# Swaps in a minibinder against a Klebsiella pneumoniae fimbrial protein

The target was a fimbrial protein from Klebsiella pneumoniae, or possibly one domain of it.

Target sequence: MKRIVVYLPDDPLWMLTTLRRAARLLDEALPPLPMLILSRSPAIWLWQTLLYQVSHPDRLHNVHTAPADLSCAELAHRLENAPRLERLAGEAALIHGKRVVGLTHAELKVILALLQGQTIGEQAQRLGLSQKTLYTQRLAGVKKLVECHPHLAPAFRARCRAHPQTH

Starting binder, 72 residues: MSRLPVRVEAFREDGFNFYLFRSDDAIVLVSAGDDPDDPSAPVEIRRTDDGYEIHASSNPAKLLEAARELSR

Folding the sequences together gives this model.
Amino acid sequence: MKRIVVYLPDDPLWMLTTLRRAARLLDEALPPLPMLILSRSPAIWLWQTLLYQVSHPDRLHNVHTAPADLSCAELAHRLENAPRLERLAGEAALIHGKRVVGLTHAELKVILALLQGQTIGEQAQRLGLSQKTLYTQRLAGVKKLVECHPHLAPAFRARCRAHPQTH
Amino acid sequence: MSRLPVRVEAFREDGFNFYLFRSDDAIVLVSAGDDPDDPSAPVEIRRTDDGYEIHASSNPAKLLEAARELSR
């Protein structure tokens, strides 16, 4: 059975750009195809983030997830038997409450701009938004990302230091 | 360095390079950087006369193994 496989890397820039592209592919694919996302992201974070990025949320019922560190044999098995992302996210919400931990569309855009070294001022001019609005989105998005991905925190900090654009 | 499935689509979007590796059983989405000196780039893909070569510092071996299994 044909499906789309997406690998989310352990780098915050490449993880987020790949996830955004995967959301666009869900919206664009004709015919719609099942998707398997190989990820270290918590299911609830991944589910909520995708919900904010897609135009057709009904296509998310065919999204599945599996760990990023599978062997080839394990991957071949999971192509047919990986759990649905919606089910895993729902189970996590029952255990830990229904907090909003995913990145909104605005938060994703601001964090990608940050990781690429754009200043708040440059982004405000490009998007027609106040710097206060962008700073608020940045703080919220960074908190959500780091809390759900402690393994990415060193790479995140390293990219931010490479672009010393404070204030 | 391993070869991947025969059909490859390459495109650029929002300043990032993406590749779709198409086989009979799967489509594999990969992002790649243009800068070979960026140690955090997950995958670098170079065009050759015969197709594409993949060079990476991240988990490319798992992607290549998965593509190979899907191509069998």
């Amino acid at each position: 059975m044909k499906r789309i496989v997406v690998y989310l890397p352990d780098d915050p820039l490449w993880m987020l750009t790949t996830l955004r592209r995967a959301a666009r592919l869900l919206d664009e694919a004709l015919p719609p195809l099942p998707m398997l996302i190989l990820s270290r992201s918590p299911a609830i974070w991944l589910w909520q983030t995708l919900l904010y990025q897609v135009s057709h949320p009904d296509r998310l019922h065919n999204v599945h997830t599996a760990p990023a560190d599978l062997s080839c044999a394990e991957l071949a098995h999971r192509l047919e038997n990986a759990p649905r992302l919606e089910r895993l996210a729902g189970e996590a919400a029952l255990i830990h409450g229904k907090r909003v931990v995913g990145l909104t569309h605005a938060e994703l855009k601001v964090i990608l701009a940050l990781l690429q070294g754009q200043t708040i001022g440059e982004q405000a001019q490009r998007l027609g938004l106040s710097q206060k609005t962008l700073y608020t989105q940045r703080l919220a998005g960074v908190k959500k990302l780091v809390e759900c991905h402690p393994h990415l925190a060193p790479a995140f900090r390293a990219r931010c230091r490479a672009h010393p654009q404070t204030h | 360095m391993s070869r991947l499935p025969v059909r490859v689509e390459a495109f650029r979007e929002d300043g990032f390079n993406f590749y779709l590796f198409r086989s009979d059983d799967a489509i594999v989405l990969v992002s790649a950087g243009d800068d070979p000196d960026d140690p955090s780039a997950p995958v670098e893909i170079r065009r050759t006369d015969d197709g594409y070569e993949i060079h990476a510092s991240s988990n490319p071996a798992k992607l290549l193994e998965a593509a190979r299994e899907l191509s069998r």

All structures and binding outcomes here came from computation, and none was measured.

## Candidate 1: F18L

F18L, in the binder's third strand, was predicted to weaken binding. Phe18 had lain against Thr17 and Arg21 on a target helix, whereas the leucine version could not be placed reliably. A flat ring may suit the arginine better than a branched side chain does. The starting design remained the running best.

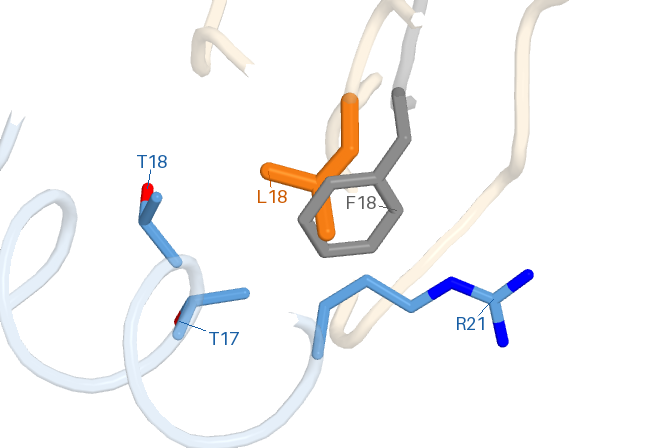
F18L beside target Thr17, Thr18 and Arg21, with the old side chain gray, the new one orange and target residues blue. Only one of the repeated predictions is pictured each time, with dashes for its possible hydrogen bonds; only those that persist from model to model count as bonds in the text.

## Candidate 2: A32S

A32S, in the fourth strand, left predicted binding essentially unchanged. Alanine and serine both only grazed target Trp14, so the added hydroxyl apparently had little to work with. Ala32 stayed.

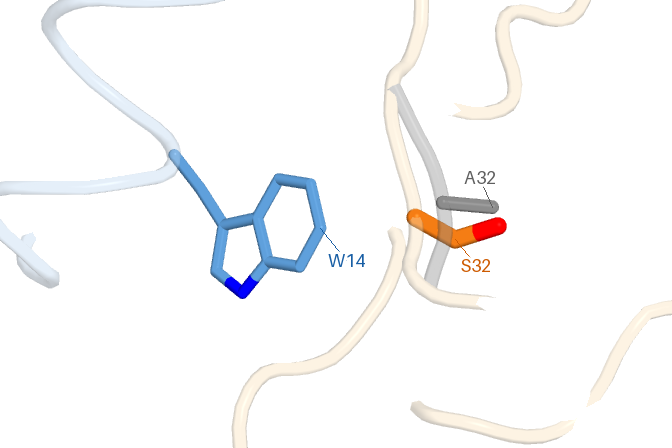
A32S near target Trp14.

## Candidate 3: A26V, N59P and P60Y

Together, A26V, N59P and P60Y ranked better. In the fourth strand, Ala26 had only brushed target Lys2, Arg3 and Val5, while Val26 packed against Val5. In the binder's helix, Pro59 kept the contact Asn59 had made with target Tyr7, and Tyr60 reached that ring too, where Pro60 had lacked a steady partner.

Added nonpolar packing on the target's strand could explain the gain, though no single swap could be credited. This became the running best.

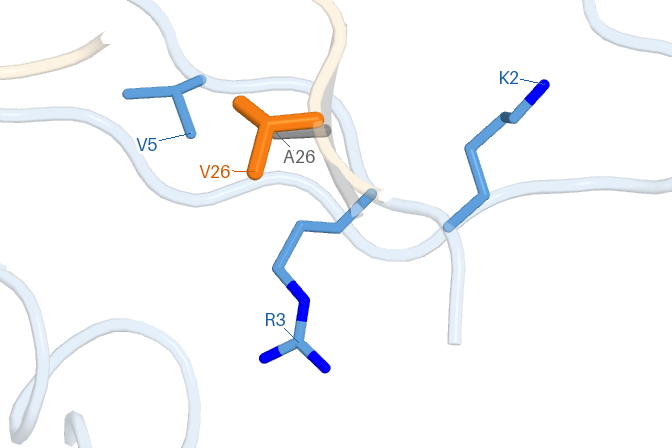
A26V with target Lys2, Arg3 and Val5.

## Candidate 4: V28M

Predicted binding hardly moved with V28M. At this fourth-strand position, the longer methionine skimmed target Val5 just as valine had, and the swap was dropped.

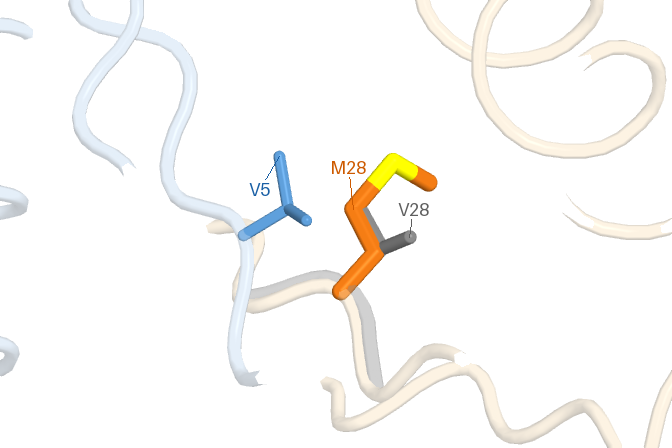
V28M near target Val5.

## Candidate 5: L63F

L63F, in the binder's helix, was computed to be favorable. Leu63 had sat against target Val5, Leu38 and Leu75, and phenylalanine kept that hydrophobic patch while adding Tyr7. Elsewhere, binder Tyr60 picked up target Pro9 and binder Ala66 reached target Cys72, although other contacts were lost. The benefit may therefore have come from how the binder settled as a whole. Phe63 joined the running best.

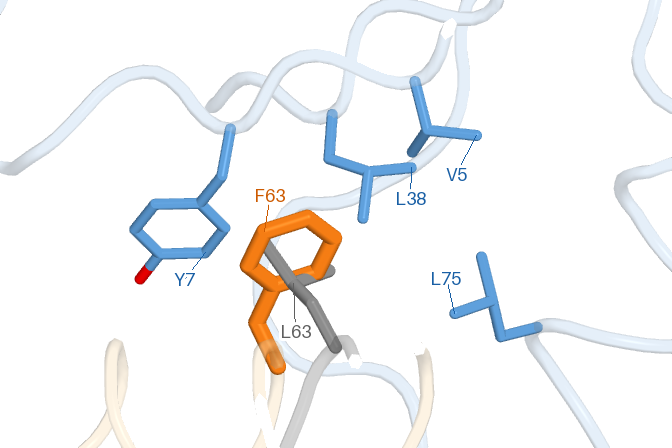
L63F with target Val5, Tyr7, Leu38 and Leu75, the old binder laid onto the new pose.

## Candidate 6: F18L

On this newer background, F18L ranked far worse. Phe18 had been resting on target Arg21, and with leucine there was again no dependable model of the complex. That pointed once more to the value of a ring here, and Phe18 was retained.

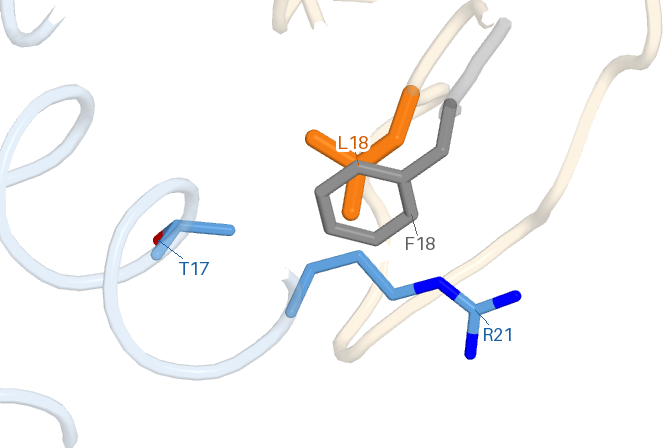
F18L beside target Thr17 and Arg21.

## Candidate 7: P42S

P42S, in a binder loop, was predicted to weaken binding greatly. Pro42 had nestled against target Pro9 and Trp14, but serine held no steady contact. Hydrogen bonds from binder Ser31 to target Thr18 and from binder Ser40 to target Arg159 also disappeared. Proline probably both stiffened the loop and offered the tryptophan a nonpolar face, so the damage could spread beyond one residue. The running best kept Pro42.

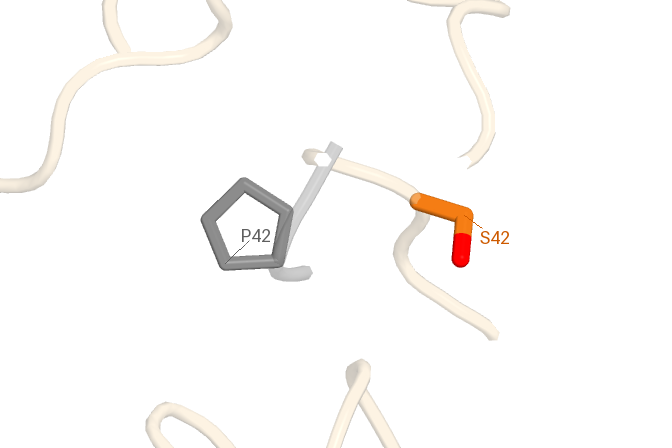
P42S, the old binder laid onto the new pose, with no target residue close enough to be drawn.

## Candidate 8: F18H

F18H was computed to be unfavorable. Histidine preserved the packing on target Arg21 and added Thr17, but binder Asp14 lost its salt bridge to target Arg24, and binder Pro42 left target Pro9. A smaller, more polar ring may be a poorer partner for the arginine. The swap was not kept.

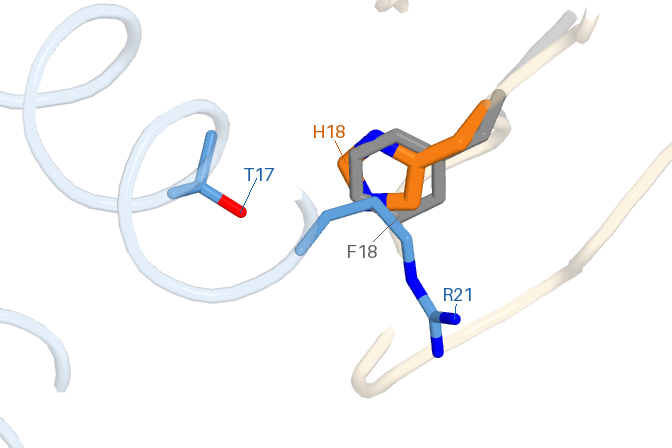
F18H with target Thr17 and Arg21.

## Candidate 9: F63V

F63V was predicted to strengthen binding. Valine gave up the ring's contacts with target Tyr7 and Leu38, holding only Val5 and Leu75. Meanwhile, binder Asp38 formed a salt bridge with target Arg159, binder Ser40 met target Asp11, and binder Glu13 returned to packing on target Arg21.

Since phenylalanine had outranked leucine and valine now outranked phenylalanine, size alone could not explain this position. An adjustment of the whole pose seemed more plausible. Val63 was carried forward.

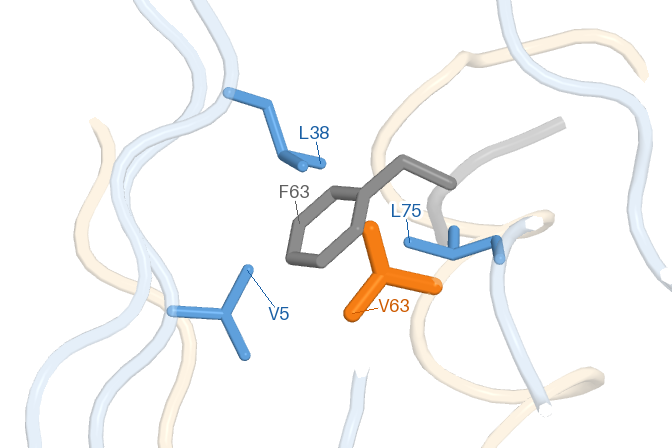
F63V with target Val5, Leu38 and Leu75, the old binder laid onto the new pose.

## Candidate 10: F16V

F16V, in the third strand, was computed to be strongly unfavorable. Phe16 had spanned target Leu13, Trp14, Thr17 and Gln116, and valine fell short of Gln116. Binder Asp14 gained a backbone hydrogen bond to that glutamine but lost its salt bridge with target Arg24. The small side chain presumably covered this broad site poorly, and Phe16 stayed.

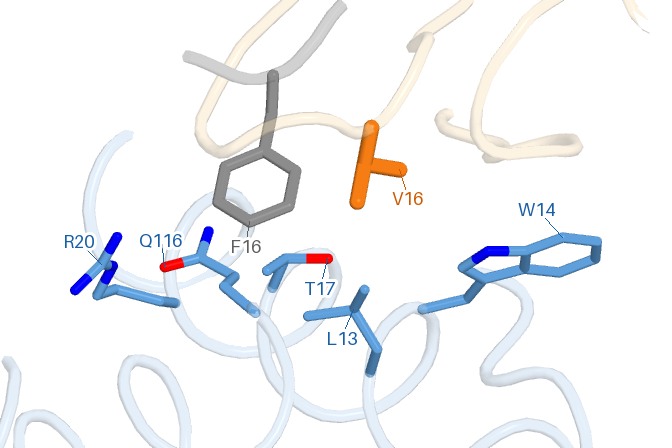
F16V with target Leu13, Trp14, Thr17, Arg20 and Gln116.

## Candidate 11: L70Y

L70Y, near the end of the binder's helix, ranked worse. Like leucine, tyrosine packed on target Leu79 and Glu80, and it added a hydrogen bond to Glu80. Binder Lys62, however, lost target Leu75 and picked up Ser71. The ring may have nudged the helix, with the new bond too weak to compensate. The running best was unchanged.

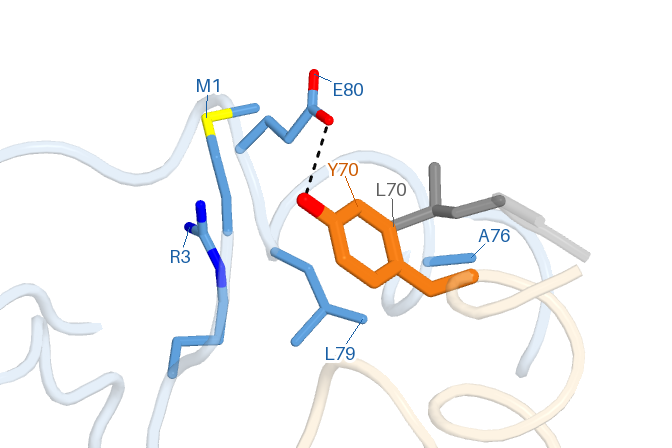
L70Y with target Met1, Arg3, Ala76, Leu79 and Glu80.

## Candidate 12: E65V

The helix swap E65V was predicted to weaken binding. Both side chains packed on target Cys72, while the salt bridge between binder Asp38 and target Arg159 was lost. The local contacts offered no explanation, though valine's low helix propensity might have contributed. Glu65 was retained.

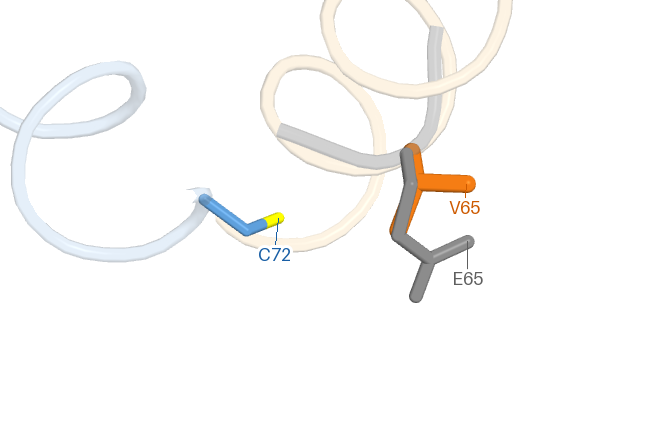
E65V beside target Cys72.

## Candidate 13: F16V, F18L and L70A

The combination of F16V, F18L and L70A ranked worse. Val16 again missed target Gln116, and Ala70 kept target Leu79 but lost Glu80. Leu18 was placed this time, touching target Thr17 and Thr18 as well as Arg21. The salt bridge from binder Asp14 to target Arg24 broke.

The drop was milder than for F16V alone, so the effects did not simply add, and the share due to L70A could not be separated. None of these swaps was kept.

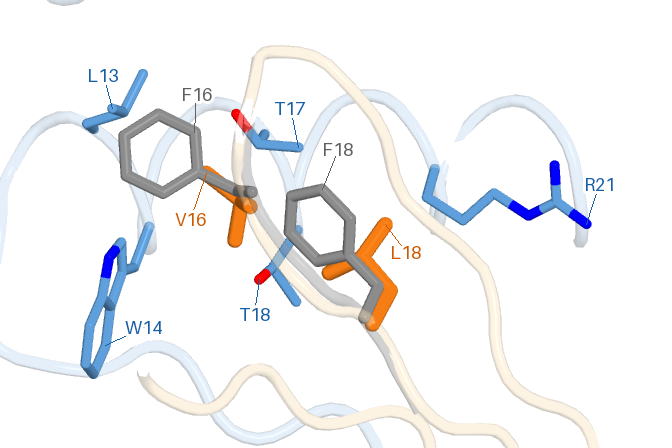
F16V and F18L with target Leu13, Trp14, Thr17, Thr18 and Arg21, the old binder laid onto the new pose.

## Candidate 14: V26Y

With V26Y, predicted binding weakened sharply. Valine had packed only on target Val5, whereas tyrosine also reached Arg3 and Leu79 and hydrogen-bonded to Glu80. Yet binder Asp38, Ser40 and Lys62 lost their contacts with target Arg159, Asp11 and Leu75, respectively. The large ring may have wedged between the target's strand and helix, unsettling the rest of the interface. Val26 stayed.

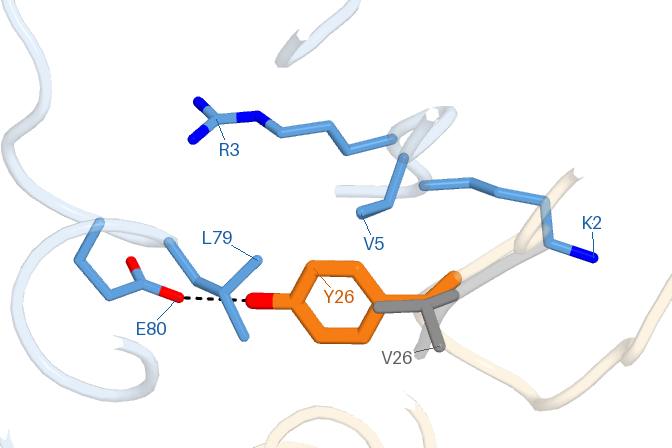
V26Y with target Lys2, Arg3, Val5, Leu79 and Glu80.

## Candidate 15: A66F

A66F, in the binder's helix, ranked far worse. Ala66 had fitted against target Leu75 and Ala76, and phenylalanine extended to Leu79 as well. Binder Asp38, Ser40 and Lys62 lost the same contacts as with V26Y. The two helices probably approached too closely here to accommodate a ring, and the running best kept Ala66.

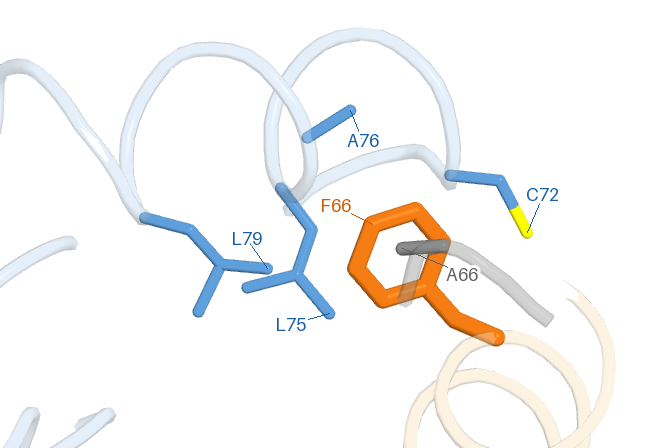
A66F with target Cys72, Leu75, Ala76 and Leu79.

## Candidate 16: F18Y

F18Y was computed to be favorable. Tyrosine packed on target Arg21 as phenylalanine had, with no new hydrogen bond. Binder Asp14 and Asp38 actually lost their salt bridges to target Arg20 and Arg159, so the contacts did not explain the gain. A six-membered aromatic ring, suited to lying against arginine, was at least consistent with the results at this position. Tyr18 entered the running best.

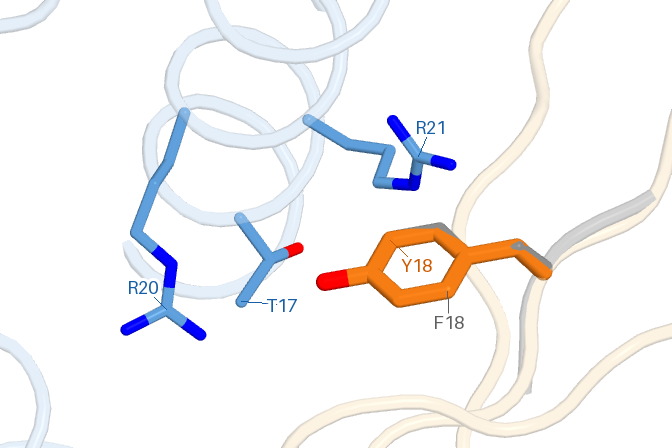
F18Y with target Thr17, Arg20 and Arg21.

## The final design

Candidate 16 was the best overall, carrying F18Y, A26V, N59P, P60Y and L63V. It ranked far better than the start, and its interface was predicted with confidence.

Final binder: MSRLPVRVEAFREDGFNYYLFRSDDVIVLVSAGDDPDDPSAPVEIRRTDDGYEIHASSPYAKVLEAARELSR

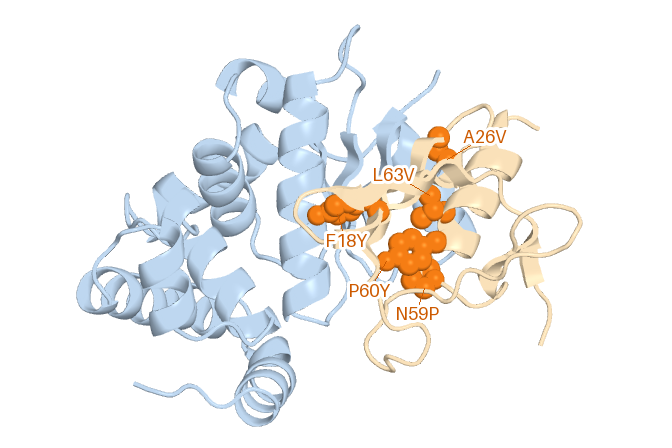
The final complex, with the target pale blue, the binder pale orange and the side chains that differ from the start as orange spheres.

## What this target wants from a binder

The predictions favored a binder that paired with the target's first strand and covered the neighboring helices. Binder Asp25, Ile27 and Leu29 supplied backbone hydrogen bonds to target Arg3 and Val5, a pairing present in both the starting and final designs.

Along the target helix bearing Trp14 and Arg21, the models preferred rings: phenylalanine at binder position 16, tyrosine or, less strongly, phenylalanine at 18, and proline at 42 against target Pro9 and Trp14. Binder Glu13 and Asp14 complemented the arginines there, though neither was varied.

Around target Val5 and the helix bearing Leu75 and Leu79, the best-ranked design used compact nonpolar side chains: Val26, Val63, Ala66 and Leu70. Binder Pro59 and Tyr60 covered target Tyr7, but were tested only together with Val26.

The predictions argued against leucine or histidine at binder position 18, valine at 16 or 65, serine at 42, and the bulky rings tried at 26, 66 and 70. Those rings all added local contacts yet ranked worse, suggesting that the fit of the whole interface mattered more than the reach of any one side chain.